# Substitutions at the interface of an antibody Fv and a MADF domain-containing protein

The target is a MADF domain-containing protein from Ecdysozoa, and the sequence used may be just one domain of it. The binder is an antibody Fv with a heavy chain (HC) and a light chain (LC).

Target sequence: MEEMQQHNMSWIEVQFLKKAVDILCQCRQTLMCTYVFAYYLKKNNQSLIFEENQKDLETATETLSEYLERDITSENLADIKQKVQDKYRYCEKRRKALLDHVHEGYEKDWWEYTIN

Starting design: VH: EVQLQQSGPELVKPGASVKISCKASGYTFAYYFMNWVKQSPEKSLEWIGEMRILTGKITYNQNFKAKATLTVDQSSSTAYMQLKSLTSEDSAVYYCARIDPTTPGAFGYGMDVWGTGTTVTVSS VL: DIQMTQSPASLSASVGATVTITCRTSENANDFLAWYQQRQGKSPQLLVYAASRLADGVPSRFSGSGSGTQYSLKINSLQSEDVARYYCQHRTVNSITFGGGTQLEIK

Predicted starting complex, target first:
């Protein structure tokens, strides 16, 4: 963000980067915690679909991270902004869905554990 | 309004190929999974395959792996299914249908919006 | 692959009646079960998902229930517009399977 202000980009024009970084961090924390949760699960249809949704979110967060590493100029700002916003909004929605799946599974006793 | 508009009916000869389109509007195409379903004249439903639009992952029903090819053009929000080596057994109505994987528990991977359907008739 | 047995294959009932359609799975479906309505000449429409949750805009006279290997769609106060073919559907990560369907008619 500071580098782009040195290139005369407005602070308002790059606020999407701060939002994207915040969402990326939240998604990585959620993935880390849910991998620990999933480690103790017996395989059934609920746990396998949960793990597939973790993979989907992980792929989306890596794609978002790659876009955040690109050099941003006034020439490419609009294109990068749209792609970054689409990706972090997807990540945000999938993160919420993943967490709600955990909670619903507790309420409905879907989770079976491999207690050691 | 959320809509899945499919291409029109196809009358084709055995051995030919056909490509069916499914144009999405009223929602963000990349946020959903796109499925294809065959409805036989006897009204049975068979799942053909699913594409996860954002990640590009495709899962096929084993019975359709040699028959169907799923593709997508994200810039036009359009999904495609190509059916090859057509026989009379491929005569059916084909639907596209989306799944919302981002609604937690709400749809449980149900197909919440279906396309208009494309009738394929294979005649000798 | 999970097998789906939907019954009855057809039924006929009077307006105002209560009807039940049953879907039995060969393995535990873990509440990944949906119900669809298809009116003559129309595309299917989602009625119920997650075994018991009513889709948006679906009248409250429809309800889903069940768990494990046995699930039901119940229609209370049957109306003439409910003439349709009904399907259950289950999914795993790699597979989506439909029941054989039930044709509902009004006497």
């Amino acid at each position: 963000m500071e580098e782009m202000q040195q290139h005369n980009m407005s602070w308002i024009e790059v606020q999407f980067l701060k939002k994207a970084v915040d969402i990326l961090c939240q998604c990585r924390q959620t993935l880390m915690c849910t991998y620990v949760f999933a480690y103790y699960l017996k395989k059934n249809n609920q746990s396998l679909i949960f793990e597939e949704n973790q993979k989907d979110l992980e792929t989306a967060t890596e794609t978002l991270s790659e876009y955040l590493e690109r050099d941003i100029t006034s020439e490419n700002l609009a294109d990068i902004k749209q792609k970054v916003q689409d990706k972090y909004r997807y990540c945000e929605k999938r993160r919420k869905a993943l967490l709600d799946h955990v909670h619903e599974g507790y309420e409905k006793d879907w989770w079976e554990y491999t207690i050691n | 309004e959320v809509q899945l508009q499919q291409s029109g009916p196809e009358l084709v000869k055995p051995g030919a190929s056909v490509k069916i389109s499914c144009k999405a509007s009223g929602y963000t195409f990349a946020y959903y999974f796109m499925n294809w379903v065959k409805q036989s004249p006897e009204k049975s439903l068979e799942w053909i395959g699913e594409m996860r639009i954002l990640t590009g992952k495709i899962t096929y029903n084993q019975n359709f792996k040699a028959k169907a090819t799923l593709t997508v053009d994200q810039s036009s929000s359009t999904a495609y299914m190509q059916l090859k080596s057509l026989t009379s057994e491929d005569s059916a109505v084909y639907y596209c249908a989306r799944i919302d994987p981002t609604t937690p528990g709400a749809f449980g991977y149900g197909m919440d919006v279906w396309g208009t359907g494309t009738t394929v008739t294979v005649s000798s | 692959d999970i097998q789906m047995t939907q019954s009855p294959a057809s039924l006929s009932a009077s307006v105002g009646a209560t009807v039940t359609i049953t879907c039995r799975t060969s393995e535990n479906a873990n509440d990944f079960l949906a119900w669809y309505q298809q009116r003559q000449g129309k595309s299917p429409q989602l009625l119920v998902y997650a075994a018991s949750r009513l889709a948006d805009g679906v009248p409250s006279r429809f309800s889903g229930s069940g768990s494990g290997t046995q699930y039901s769609l119940k229609i209370n106060s049957l109306q003439s517009e409910d003439v349709a073919r009904y399907y259950c559907q289950h999914r795993t990560v790699n597979s989506i399977t439909f029941g054989g369907g039930t044709q509902l008619e009004i006497k």

The site is largely helical, comprising a stretch from Asn45 to Thr63, another from Asp86 to Lys108, and the loop residue Trp110. Numbering is sequential along each chain; binder residues are marked HC or LC, and unmarked residues are the target's. All structures and binding effects here are computed and await experimental testing.

## The HC loops and the surface around Tyr90 and Arg94

The first variant, HC Y31G/F33K with LC A29P, is less likely to bind than the starting design, by the model. HC Tyr31 lies against Tyr90 and Lys93, whereas glycine only grazes Tyr90. HC Lys33 finds no lasting partner, and LC Pro29 makes a backbone hydrogen bond to Asn45. Losing the aromatic ring at HC 31 is a plausible cost, though it is not tested alone.

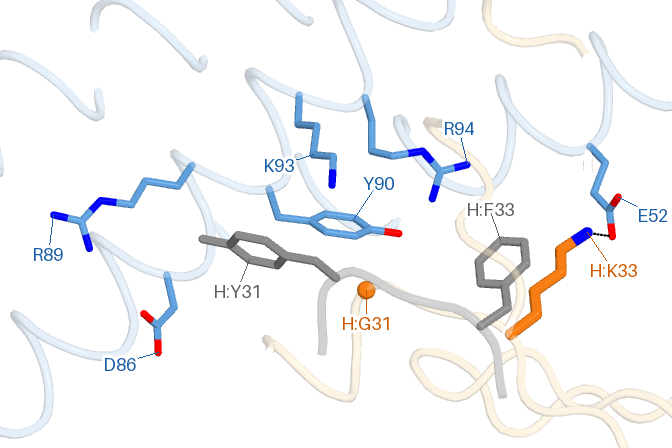
HC Y31G/F33K near Tyr90, Lys93 and Arg94, with old side chains in gray, new ones in orange and target residues in blue. Only one of the repeated predictions is pictured each time, with dashes for its possible hydrogen bonds; the discussion ignores those that don't recur across predictions.

HC Y31N/L54R/T102D is predicted to be deleterious. HC Asn31 makes only marginal contact with Tyr90 and Lys93, while HC Arg54 meets Tyr90 as the leucine does. HC Asp102 turns the threonine's packing against Arg94 into a salt bridge, which does not rescue the combination.

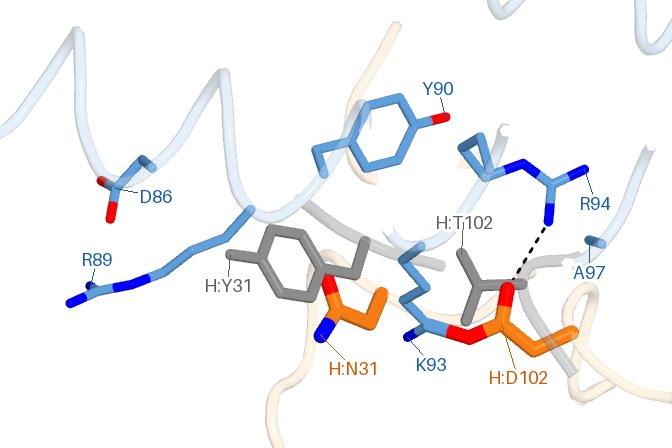
HC T102D and Y31N beside Tyr90, Lys93 and Arg94.

HC Y109V is predicted to be neutral. Neither side chain engages the target consistently from this CDR-H3 position, so there is probably little to lose.

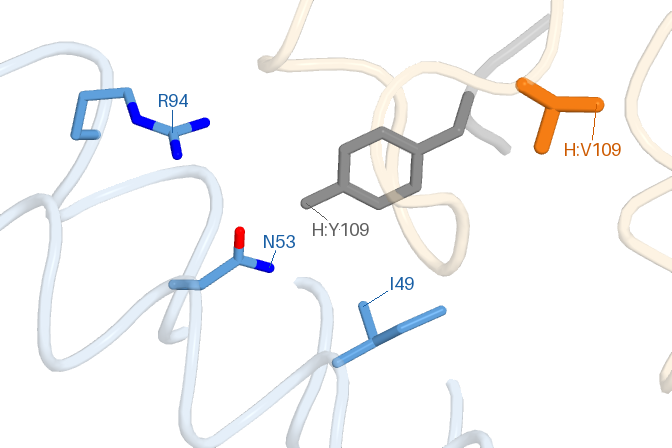
HC Y109V with Ile49, Asn53 and Arg94.

With HC P101L, predicted affinity falls sharply. The proline rests against Arg94, but the leucine variant yields no reliable binding pose, so its contacts cannot be assessed.

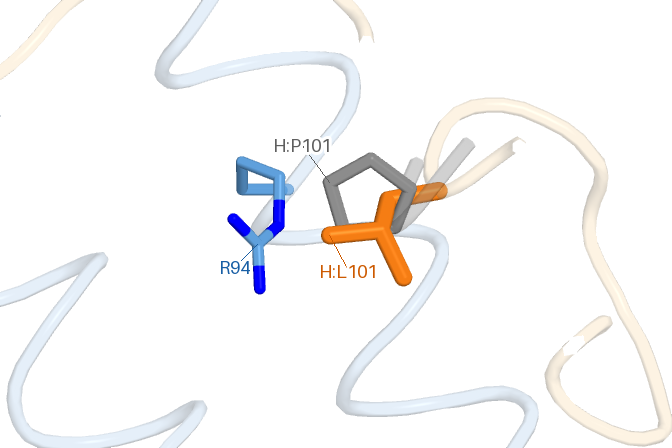
HC P101L and Arg94.

HC P101Y is also expected to hurt, though less severely. Tyrosine preserves the packing with Arg94, so contacts do not explain the loss. Since both replacements free the backbone from proline's ring, that constraint may help shape CDR-H3.

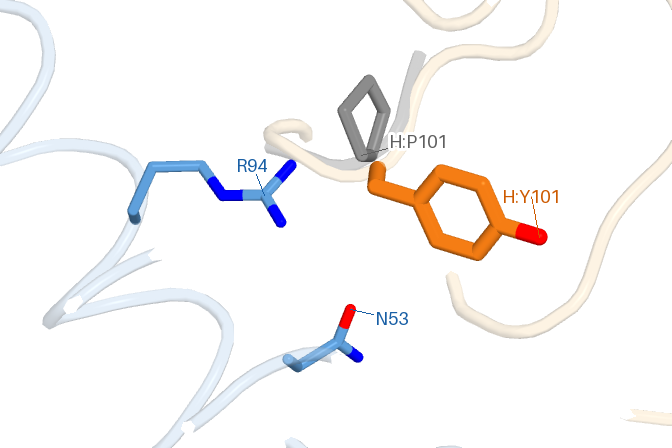
HC P101Y with Asn53 and Arg94.

## The LC loops and the helix from Asn45 to Asp56

LC T92L brings a predicted gain and becomes the best design so far. Both side chains sit against Asn45 from CDR-L3, and HC Arg52 loses its packing with Glu52. Leucine offers more nonpolar surface, but the contacts show no clear cause for the improvement.

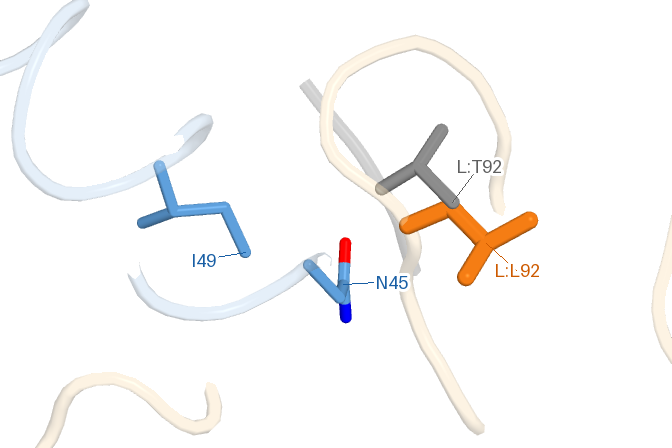
LC T92L beside Asn45 and Ile49.

Adding HC R52H/Y109F and LC D31P raises predicted affinity again, and all three are carried forward. At HC 52, a hydrogen bond replaces a salt bridge to Asp56, and a positive charge near Arg94 disappears. HC Tyr109, which in the LC Leu92 background hydrogen-bonds to Asn53, gives way to a phenylalanine that brushes Ile49 and Asn53. LC Pro31 keeps the aspartate's contact with Trp110 but forfeits its salt bridge to Lys108. Relief of charge repulsion may contribute, but no single substitution can be credited.

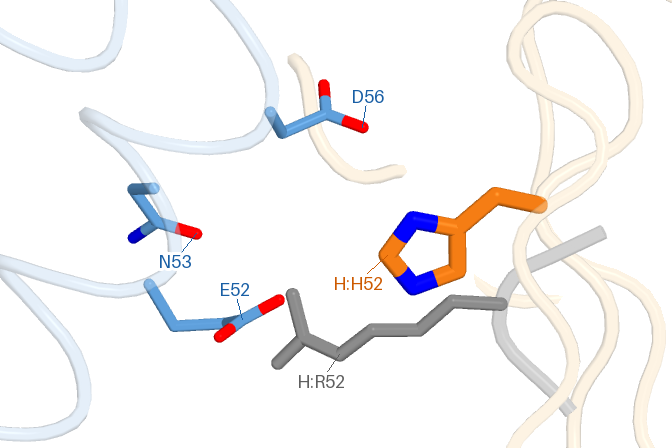
HC R52H with Glu52, Asn53 and Asp56.

The variant HC F33R/H52R with LC F32I is a predicted loss. Both arginines pair with Asp56, and HC Arg52 also reaches Glu52, but HC Arg33 brings positive charge close to Arg94. In CDR-L1, isoleucine retains the phenylalanine's contact with Ile49 and loses that with Gln46. Repulsion and reduced packing could each offset the new salt bridges.

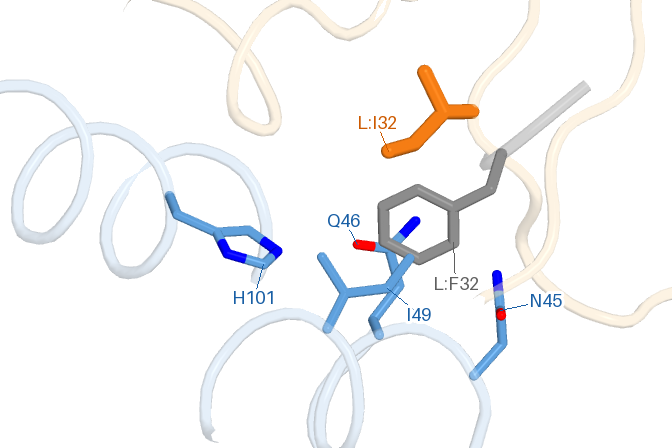
LC F32I among Asn45, Gln46, Ile49 and His101.

The reversion LC L92T leaves predicted affinity about level with the best design so far. Threonine still contacts Asn45, although LC Val93 loses its backbone hydrogen bond to that residue. Leucine is retained, but its earlier advantage appears to depend on the surrounding sequence.

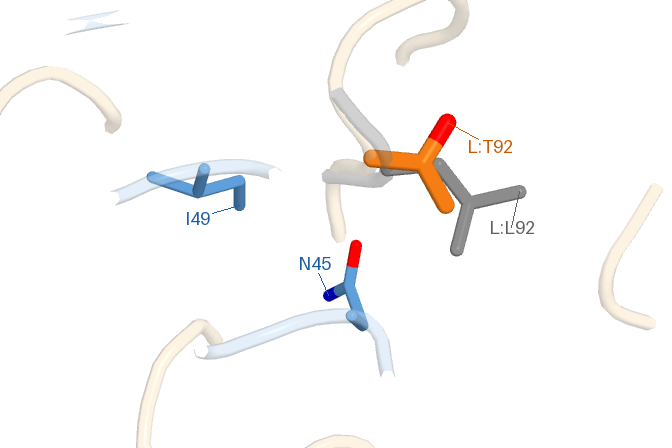
LC L92T next to Asn45 and Ile49.

No clear change is expected from HC H52R/T103S with LC R53K, and the variant is not adopted. HC Arg52 replaces the histidine's hydrogen bond with salt bridges to Glu52 and Asp56, while again approaching Arg94. HC 103 only skims Ala97 with either side chain. LC Lys53 maintains the salt bridge to Glu104 without the arginine's proximity to Lys108. The effects may be small or may cancel.

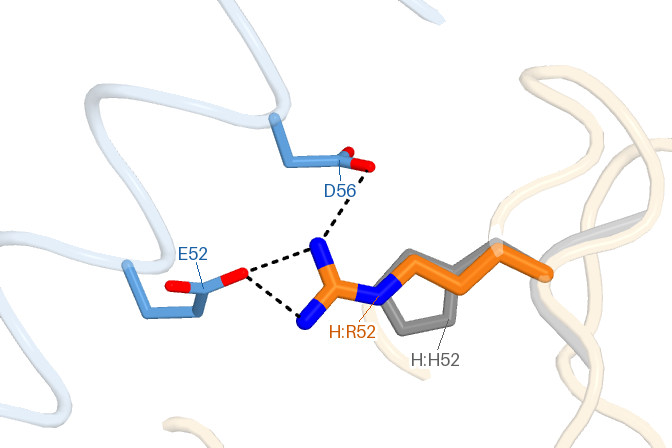
HC H52R facing Glu52 and Asp56.

## CDR-H2 and its neighbouring loops

HC T55W produces a large predicted loss. Threonine contacts Thr59; tryptophan additionally covers Ala60 and Tyr90 and hydrogen-bonds to Asp56, while HC Leu54 loses Lys87. The added contacts do not explain the result, though a broad, rigid ring may fit poorly between these helical stretches.

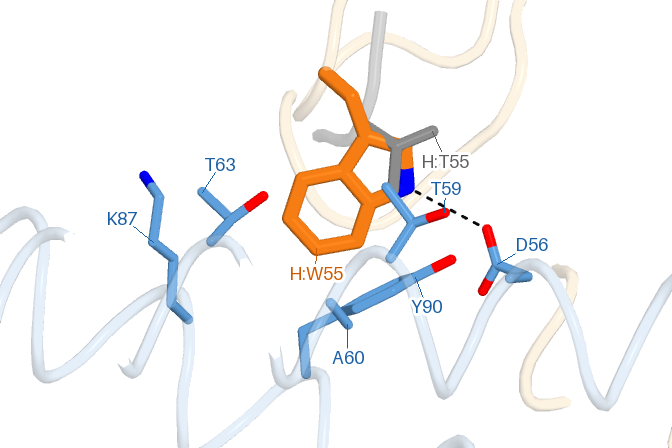
HC T55W amid Asp56, Thr59, Ala60, Lys87 and Tyr90.

Next door, HC L54R makes binding less likely, by the model. Leucine nestles against Ala60, Lys87 and Tyr90. Arginine keeps Ala60 and Tyr90 and forms a salt bridge to Asp56, but the HC His52 hydrogen bond and the HC Thr55 contact with Thr59 vanish. This partly nonpolar spot beside Lys87 probably suits leucine better than a cation.

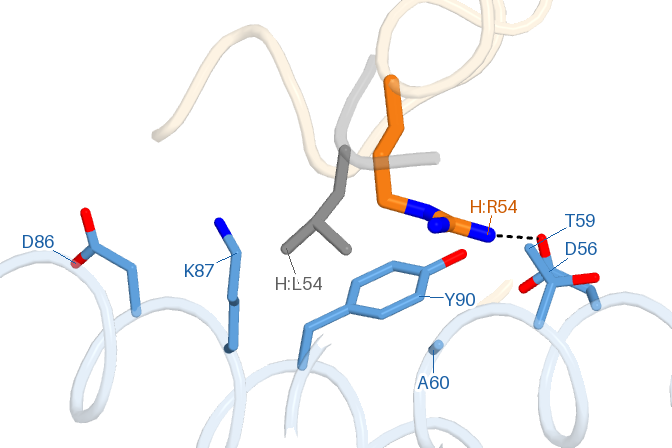
HC L54R with Asp56, Ala60, Lys87 and Tyr90.

HC T102D/G105A with LC L92T is neutral in the model and is not kept. HC Asp102 forms salt bridges to Lys93 and Arg94, where threonine simply packs. HC 105 remains peripheral, near His101 and Glu104, and LC 92 still meets Asn45. The charge pairs bring no evident net benefit, perhaps because exposed charges are already well solvated.

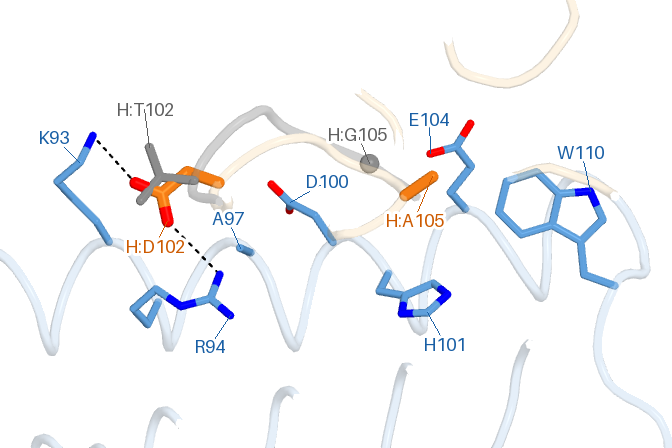
HC T102D/G105A along Lys93, Arg94, His101, Glu104 and Trp110.

HC T55R is predicted to be beneficial and becomes the best design so far. Where threonine contacts only Thr59, arginine extends along Lys55, Asp56 and Thr59 and forms salt bridges to Glu52 and Asp56. The HC His52 hydrogen bond and the HC Leu54 contact with Lys87 are lost, but HC Phe107 settles against Trp110 and HC Phe109 against Ile49. Unlike tryptophan, a flexible cation can plausibly follow the helix surface and complement both acids.

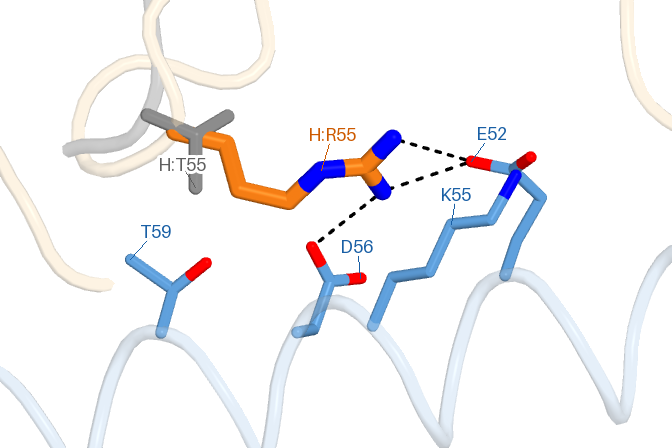
HC T55R with Glu52, Lys55, Asp56 and Thr59, the old binder overlaid on the new pose.

HC Y31W/H52Q with LC V93T is expected to hurt badly. HC Trp31 spreads onto Arg89 and Lys93 but lacks the hydrogen bond that tyrosine now makes to Asp86. HC Gln52 loses the histidine's slight contacts, and HC Arg55 no longer pairs with Asp56. LC Thr93 keeps Glu52 but gives up the valine's packing with Leu48 and Ile49 and its backbone hydrogen bond to Asn45. A hydroxyl probably suits this hydrophobic patch poorly, although any of the three substitutions could contribute.

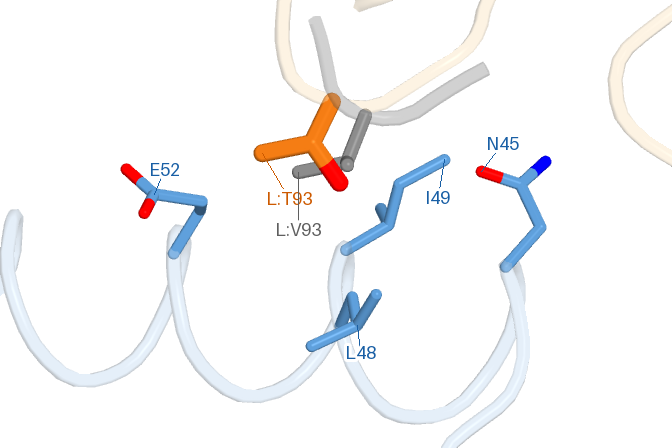
LC V93T beside Asn45, Leu48, Ile49 and Glu52.

## The interface as a whole

The best design overall carries HC R52H/T55R/Y109F and LC D31P/T92L. Its modelled interface is confident, and it is predicted to be far more likely to bind than the starting design.

Final design: VH: EVQLQQSGPELVKPGASVKISCKASGYTFAYYFMNWVKQSPEKSLEWIGEMHILRGKITYNQNFKAKATLTVDQSSSTAYMQLKSLTSEDSAVYYCARIDPTTPGAFGFGMDVWGTGTTVTVSS VL: DIQMTQSPASLSASVGATVTITCRTSENANPFLAWYQQRQGKSPQLLVYAASRLADGVPSRFSGSGSGTQYSLKINSLQSEDVARYYCQHRLVNSITFGGGTQLEIK

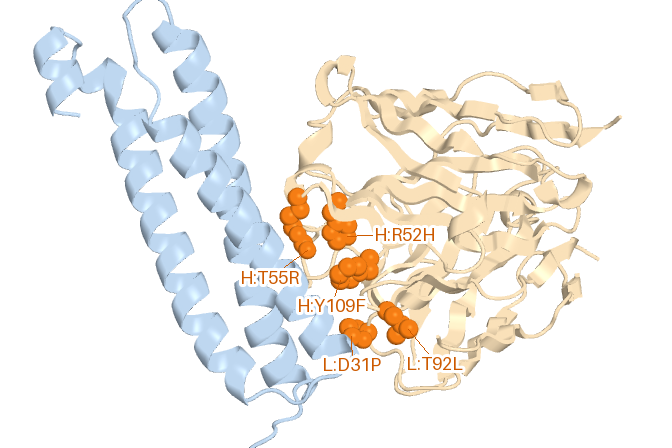
The final complex, with the target in pale blue, the binder in pale orange and side chains that differ from the start as orange spheres.

The predictions favor positive charge directed at Glu52 and Asp56, supplied by HC Arg55 and, for Glu52, HC Lys57. They also favor leucine at HC 54 against Tyr90 and proline at HC 101 against Arg94. Tyrosine at HC 31, valine at LC 93 and phenylalanine at LC 32 seem worth keeping, though each is replaced only in combinations. The first meets Asp86 and Tyr90, and the other two cover the patch around Ile49. HC Phe107 and LC Pro31 add nonpolar contact with Trp110, and a basic residue at LC 53 pairs with Glu104. HC 102 and LC 92 appear more tolerant.

The predictions argue against replacing HC Pro101, placing tryptophan at HC 55 or arginine at HC 54, and, more tentatively, introducing basic residues at HC 33, near Arg94. Extra salt bridges or a larger contact area do not by themselves ensure a predicted gain; this target appears to need charge in the right position, with the neighbouring nonpolar contacts preserved.